Student: An aspartate on a target loop sits between the two chains of this antibody Fv. The target is a bacterial 3-hydroxyacyl-ACP dehydratase: MSLVNKQITDLVKNNLEYHDKTLCTKIKFDKSFVGFSGHFPDNPVLPGVIMIKVMTVMYELFKEKKYRLAQIKQAKFIEPILNDAIVNFFITINSENDNIILQGKILKSEKIVSKISLVLQEKLL

The starting antibody is: VH: QVQLQQSGAELVRPGASVTLSCKASGYGDYSYGIHWVKQTPVHGLEWIGTITLIIEDIAYNQKFKGKAILTAGKSSSTAYMELRSLTSEDSAVYYCTGQLTPLIYWGQGTLVTVSA VL: DVVMTQTPLSLPVSLGDQASISCRSSQSLYKRVLGSLLHWYLQKPGQSPNLLIYKASNRQSGVPDRFSGSGSGTDFTLKISRVEAEDLGVYFCSQSLYPPRTFGGGTKLEIK

Structure prediction before any mutation:
């Protein structure tokens, strides 16, 4: 749909891997990433909503289905993510009734820099 | 390169427990899961479970839930597997392995022999 | 659990022969974004298993180009174009898409 969503999809699928209920990918957000647009150019910081979108796209690509964000159970941003950082996204997948629970840990340089827990629901039709 | 060094062979009696260790070194990719695999002539290779050391995420093969308990050491460079209530069916070679998608790195194996 | 069926169980060869090993899964191992999550391992006598092929057709670093993997979905093949003495041992296929991760029963490649 949007240019941001298209760029995220392309970035995610380059390194998407799946192991034992865990999806992971590795992304470098360079200065050309449109998700930095509208931010002050001197200090581009990756918005938290982009991290949430990455997690959602990871799961949608894996399931080959569309989902809506029903809830953000946790969003902890411990350290900012700057342009040119190489970032590892790990999401552990659980389901509870019709809810999909994604527990994300986002790492830079072998340190957890964000923890995000999402509840997704499948978009029907 | 990652290397996986396993603890030495074990000779144990039925009903006892044993703890096997697997030390990862040469790291740079802590996202790396440690899997445990049992090998016997009768059943071949069987996946026991996985622990992802840095995030302490654990997944078990249901067949081994309760038999095997996976943990990580304080340094998060060592994975452990406790085998409980040993029987002769637990006699096997046990491997630790990694990575996430394929099992690239394999330890040398630990022979466990359960004998009266 | 996903059942992995290998054929043959034993494959006697002469050095220099072509060898072909089949692996069939009870469920499709294909995801469009991930490929086919089917992997091949060789266990040489007295050694740990070693990865040869990942995601059906990708050779692991250091694996000779005489090894090739093919297939998708449920049917997979490992081929060795010219068998060498160092290729002898037991070959296992494995799937990593559906927990628990499962292995085939093995194919022993041995000299006639």
């Amino acid at each position: 749909m949007s240019l941001v969503n298209k760029q995220i999809t392309d970035l995610v699928k380059n390194n998407l891997e799946y192991h034992d209920k865990t999806l992971c990918t590795k992304i470098k957000f360079d200065k050309s990433f449109v998700g930095f647009s509208g931010h002050f150019p001197d200090n581009p910081v990756l918005p938290g909503v982009i991290m949430i979108k990455v997690m959602t796209v990871m799961y949608e690509l894996f399931k080959e289905k569309k989902y809506r964000l029903a809830q953000i159970k946790q969003a902890k941003f411990i350290e900012p993510i700057l342009n040119d950082a190489i970032v590892n996204f790990f999401i552990t997948i659980n389901s509870e009734n019709d809810n999909i629970i994604l527990q994300g840990k986002i790492l830079k340089s072998e340190k957890i820099v964000s923890k995000i827990s999402l509840v997704l629901q499948e978009k029907l039709l | 390169q990652v290397q996986l060094q396993q603890s030495g062979a074990e000779l144990v009696r039925p009903g006892a427990s044993v703890t096997l260790s697997c030390k990862a070194s040469g790291y740079g990719d802590y996202s790396y899961g440690i899997h445990w695999v049992k090998q016997t002539p009768v059943h071949g290779l069987e996946w026991i479970g996985t622990i992802t050391l840095i995030i302490e995420d654990i997944a078990y093969n249901q067949k081994f839930k309760g038999k095997a308990i996976l943990t990580a050491g304080k340094s998060s460079s060592t994975a452990y597997m406790e085998l409980r209530s040993l029987t002769s069916e637990d006699s096997a070679v046990y491997y630790c392995t990694g990575q996430l998608t394929p099992l690239i790195y394999w330890g040398q194996g630990t022979l466990v022999t359960v004998s009266a | 659990d996903v059942v992995m069926t290998q054929t043959p169980l034993s494959l006697p060869v002469s050095l220099g022969d072509q060898a072909s090993i089949s692996c069939r899964s009870s469920q499709s191992l294909y995801k469009r974004v991930l490929g086919s999550l089917l992997h091949w391992y060789l266990q040489k006598p007295g050694q740990s298993p070693n990865l040869l092929i990942y995601k059906a057709s990708n050779r692991q670093s250091g694996v000779p180009d005489r090894f090739s993997g093919s297939g998708s979905g449920t049917d997979f093949t490992l081929k060795i174009s010219r068998v060498e003495a160092e290729d002898l041992g037991v070959y296992f296929c494995s799937q990593s898409l559906y927990p628990p991760r499962t292995f085939g029963g093995g194919t022993k490649l041995e000299i006639k």

What surrounds that aspartate?

Tutor: Numbering each chain sequentially, it is target D20, which meets heavy-chain W47 and T50 and forms a salt bridge with light-chain R101. All structures and binding outcomes here are computed, not measured.

Student: What does heavy-chain Y30→L/T50→H/I55→Y do?

Tutor: It is predicted to bind about as well, so the start remains the running best. Y55 spreads over target F90, K105 and L107 but loses a backbone hydrogen bond to K105. H50 loses the hydrogen bond to target D20, and L30 leaves S109. Gains and losses may cancel.

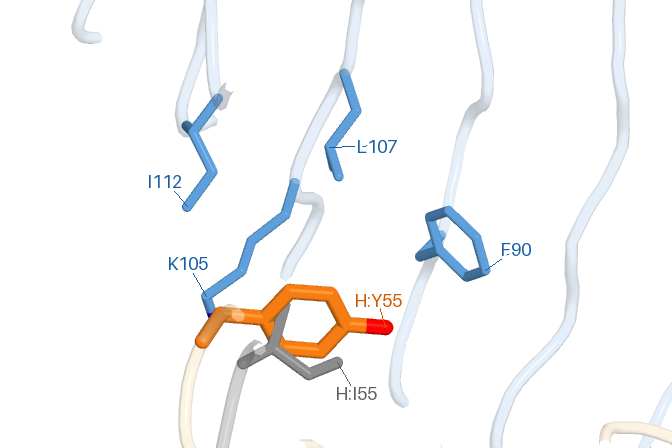
Heavy-chain I55→Y near target F90, K105 and L107, with the old side chain gray, the new orange and target residues blue. Throughout, dashed lines are the polar contacts of just the one model drawn; the text counts only contacts that most of the models share.

Student: And heavy-chain Y30→G with light-chain K55→H?

Tutor: Predicted binding is far worse. Y30 rests against target S109 and K55 grazes target E17, but the mutant cannot be placed reliably, so contacts cannot explain the drop.

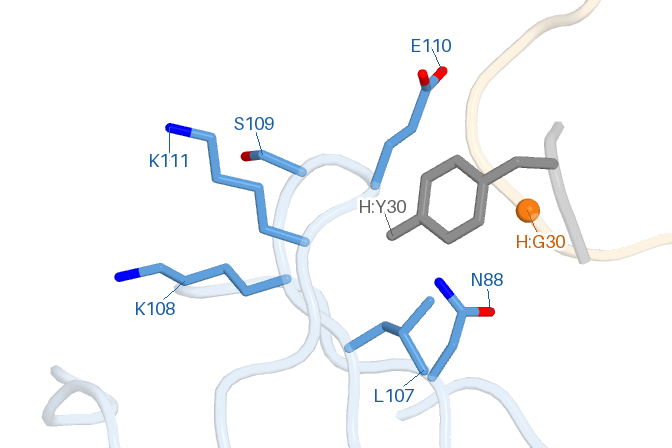
Heavy-chain Y30→G, overlaid on the earlier pose, near target N88, S109 and E110.

Student: How about heavy-chain G28→E/T101→Y with light-chain L37→D?

Tutor: This mutant is predicted to bind worse. Y101 lies against target E17 and H19, giving up threonine's hydrogen bond to E17. That loss may matter, as may adding negative charges near an acidic site, though E28 and D37 make little or no contact.

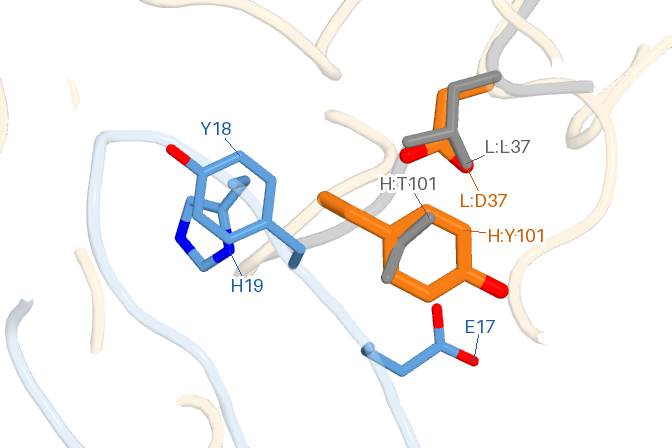
Heavy-chain T101→Y and light-chain L37→D, with target E17, Y18 and H19.

Student: What about heavy-chain Y30→V/T52→I/T101→K?

Tutor: It is predicted to bind better and becomes the running best. Unlike T52, I52 settles against target T22 and F90, and heavy-chain I54 also reaches F90. V30 shifts from target S109 to N88, while K101 hydrogen-bonds to target N15 and lies along E17. Nonpolar cover for F90 and positive charge near E17 could both help.

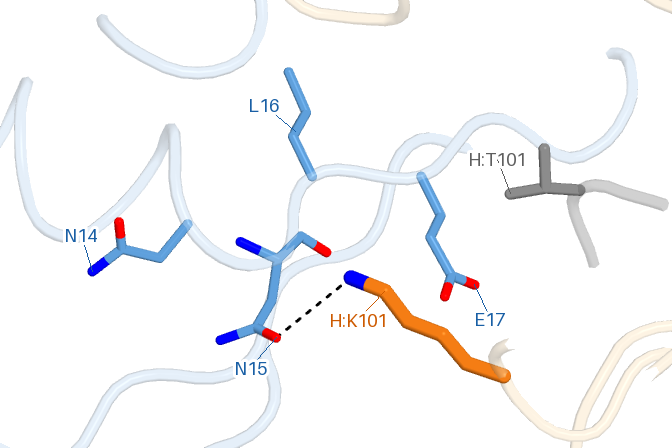
Heavy-chain T101→K near target N15 and E17, with the old binder overlaid on the new pose.

Student: From there, heavy-chain D29→P/Y32→T with light-chain L34→N?

Tutor: The prediction is far worse binding, with no dependable pose. D29 and Y32 only brush the target, whereas L34 nestles against target L16, E17 and F62. Asparagine may suit that largely greasy patch poorly, or proline may distort its own loop.

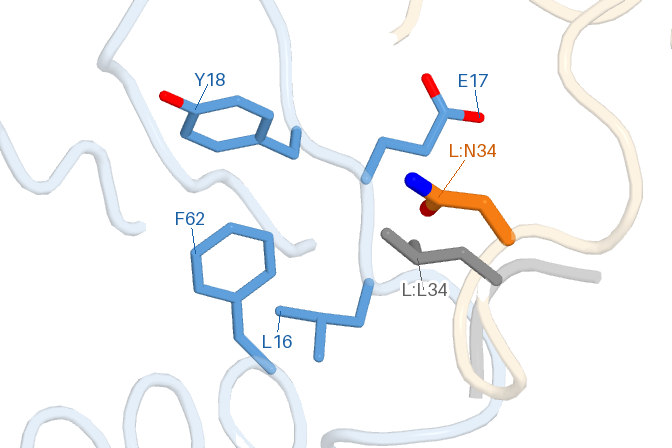
Light-chain L34→N beside target L16, E17, Y18 and F62.

Student: What happens with heavy-chain G33→S/L103→I?

Tutor: Predicted binding is better, and both changes carry forward. Glycine hardly reaches target H19, but serine sits against it and forms a hydrogen bond. I103, like the leucine, has no stable target contact, so S33 is the likelier contributor, though it is not tested alone.

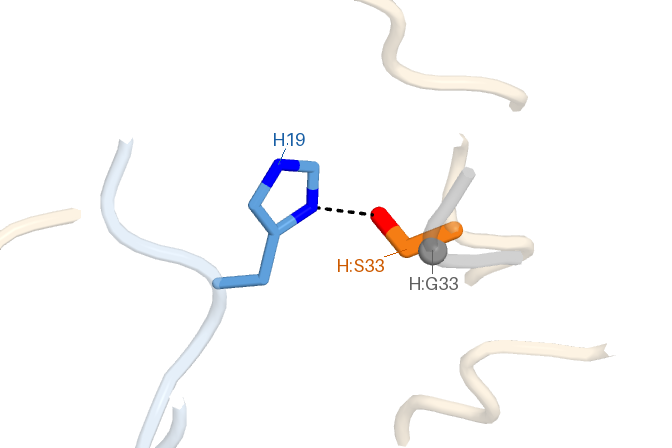
Heavy-chain G33→S beside target H19.

Student: And light-chain R32→P/V33→Y/L34→Q?

Tutor: That is predicted to bind far worse. P32 loses the backbone hydrogen bond to target E64, Y33 trades target L16 for K13, and Q34 only skims leucine's patch. This loop, CDR-L1, seems to need a close nonpolar fit.

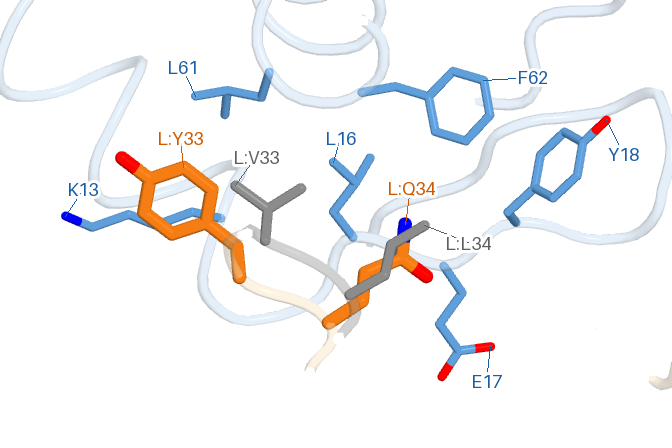
Light-chain V33→Y/L34→Q among target K13, L16, L61 and F62.

Student: What of heavy-chain D57→T/L100→Q with light-chain P99→V?

Tutor: Better binding is predicted, making this the running best. V99 keeps proline's contact with target D20 and adds K21, while heavy-chain A59 also meets D20. T57 gives up hydrogen bonds to target T22 and T92 but rests against T92; position 100 still just grazes target E17. Closer packing around D20 may explain the gain.

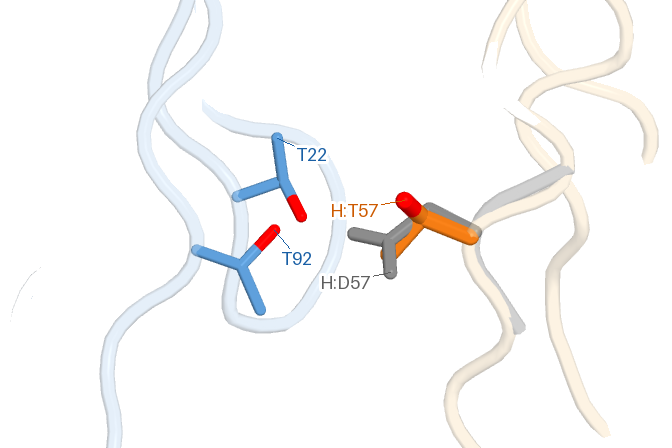
Heavy-chain D57→T beside target T22 and T92.

Student: How does heavy-chain I54→A with light-chain R32→K/A56→G fare?

Tutor: Predicted binding is about the same, so the running best stays. A54 loses most of isoleucine's contact with target F90, L107 and E110, suggesting that packing is dispensable. K32 keeps the backbone bond to target E64, and position 56 remains out of contact.

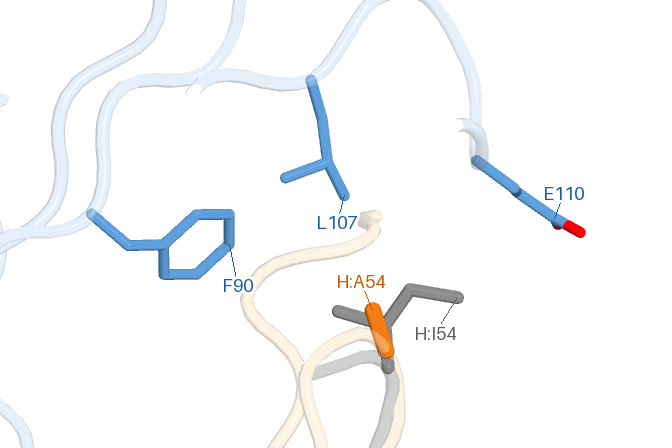
Heavy-chain I54→A near target F90, L107 and E110.

Student: And heavy-chain L53→P with light-chain R32→K?

Tutor: It is predicted to bind much as before, and neither change is kept. Position 53 has no lasting target contact either way. The bond to target E64 survives, presumably because lysine offers the same backbone as arginine.

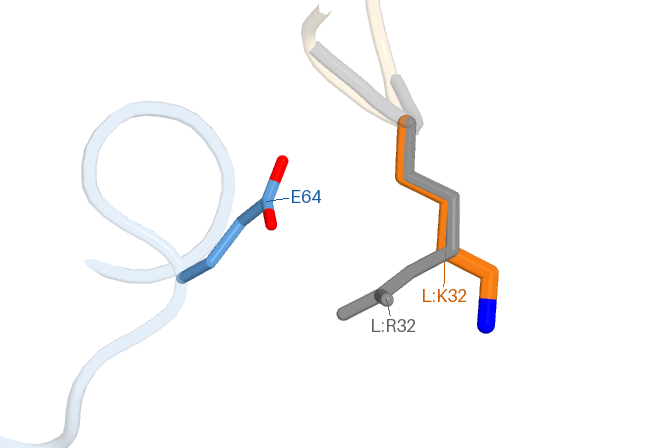
Light-chain R32→K beside target E64.

Student: What follows from heavy-chain I52→Y/I54→T/K101→R?

Tutor: Far worse predicted binding. Y52 adds a hydrogen bond to the target H19 backbone, and R101 bonds to target N15 and forms a salt bridge with E17. But T54 retains only target L107, heavy-chain S33 loses H19, and heavy-chain Q99 loses its bond to the target Y18 backbone. The bulkier residues may displace useful neighbours.

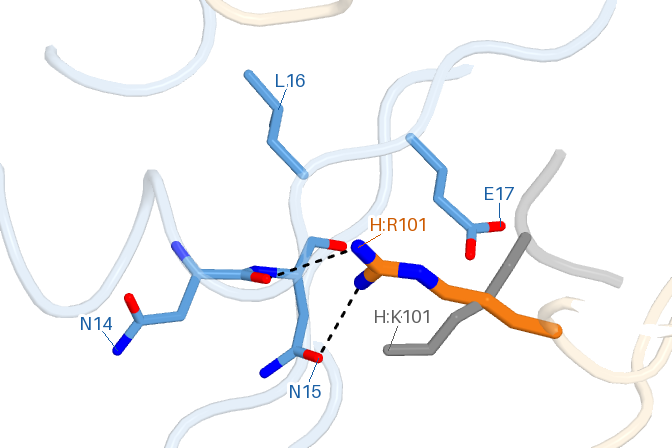
Heavy-chain K101→R near target N15 and E17.

Student: What about light-chain K31→Q/R101→G?

Tutor: The mutant is predicted to bind worse. Q31 preserves the hydrogen bond to the target F62 backbone and adds one to L61. Glycine, however, removes the salt bridge to target D20, the more plausible cost.

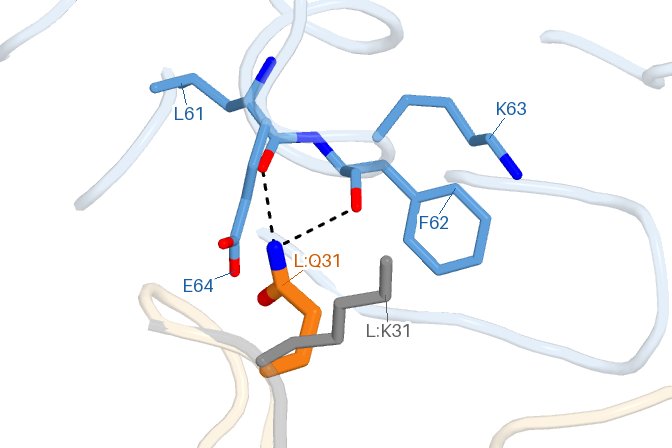
Light-chain K31→Q beside target L61 and F62.

Student: And light-chain R32→K/S36→N?

Tutor: Predicted binding hardly moves, and the running best stands. K32 again holds target E64 through its backbone, and neither residue at light-chain 36 makes steady contact.

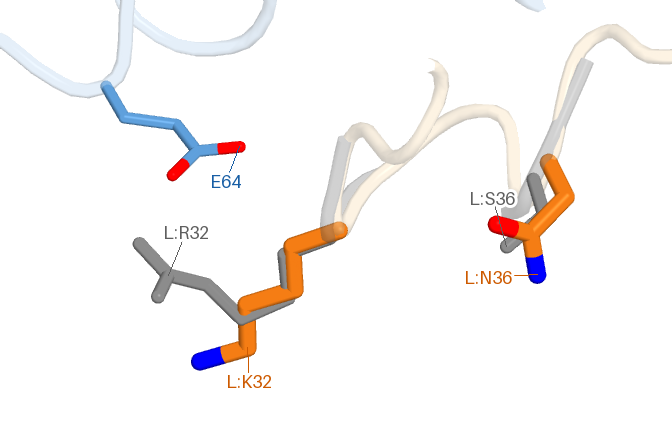
Light-chain R32→K/S36→N with target E64.

Student: How about heavy-chain T57→Y with light-chain R32→S/V33→Y?

Tutor: It is predicted to bind far worse. Y57 gains a hydrogen bond to the target D20 backbone, but heavy-chain H35 and A59 lose their hold on D20. S32 still bonds to target E64, while Y33 again swaps target L16 for K13. Either tyrosine may be too large.

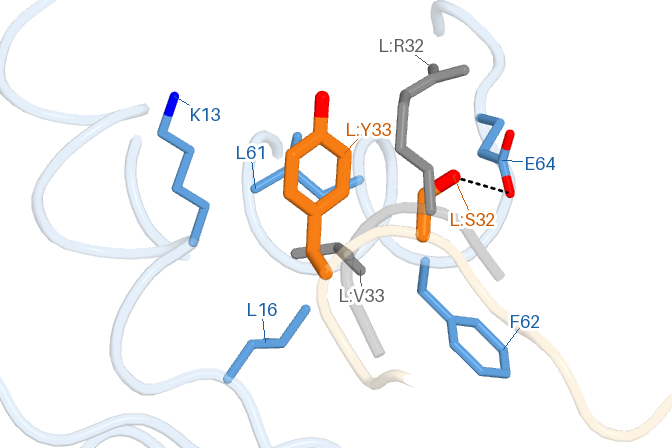
Light-chain R32→S/V33→Y near target K13, L16, L61 and E64.

Student: Which design is best overall?

Tutor: The one carrying heavy-chain Y30→V/G33→S/T52→I/D57→T/L100→Q/T101→K/L103→I and light-chain P99→V. It is predicted to bind far better than the start, with a confidently modelled interface: VH: QVQLQQSGAELVRPGASVTLSCKASGYGDVSYSIHWVKQTPVHGLEWIGTIILIIETIAYNQKFKGKAILTAGKSSSTAYMELRSLTSEDSAVYYCTGQQKPIIYWGQGTLVTVSA VL: DVVMTQTPLSLPVSLGDQASISCRSSQSLYKRVLGSLLHWYLQKPGQSPNLLIYKASNRQSGVPDRFSGSGSGTDFTLKISRVEAEDLGVYFCSQSLYVPRTFGGGTKLEIK

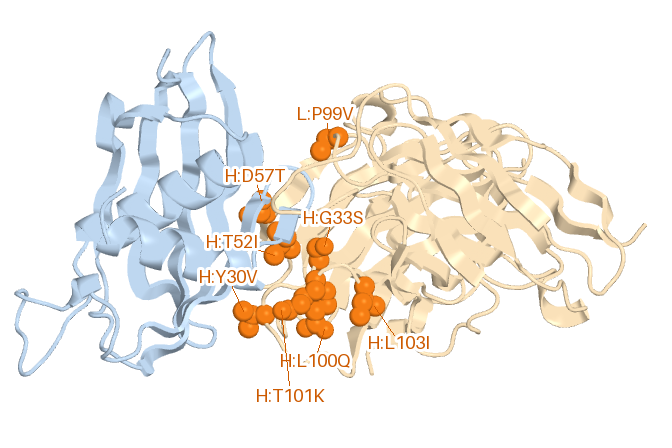
The final complex, with the target pale blue, the binder pale orange and changed side chains as orange spheres.

Student: So what does this target want?

Tutor: The predictions favor enclosing target D20 with positive charge from light-chain R101, hydrogen bonds from heavy-chain H35 and T50, and packing from heavy-chain W47 and light-chain V99. On the heavy chain, they favor small, polar S33 at target H19, aliphatic I52 at T22 and F90, compact T57 at T92, and K101 beside E17. Light-chain V33 and L34 supply modest nonpolar side chains for target L16, L61 and F62, while light-chain 32 accepts arginine or lysine.

Because the changes come in groups, these preferences are inferences. The predictions argue against tyrosine at light-chain 33, polar amides at light-chain 34, removing the D20 salt bridge, and bulky replacements that gain hydrogen bonds while their neighbours lose them.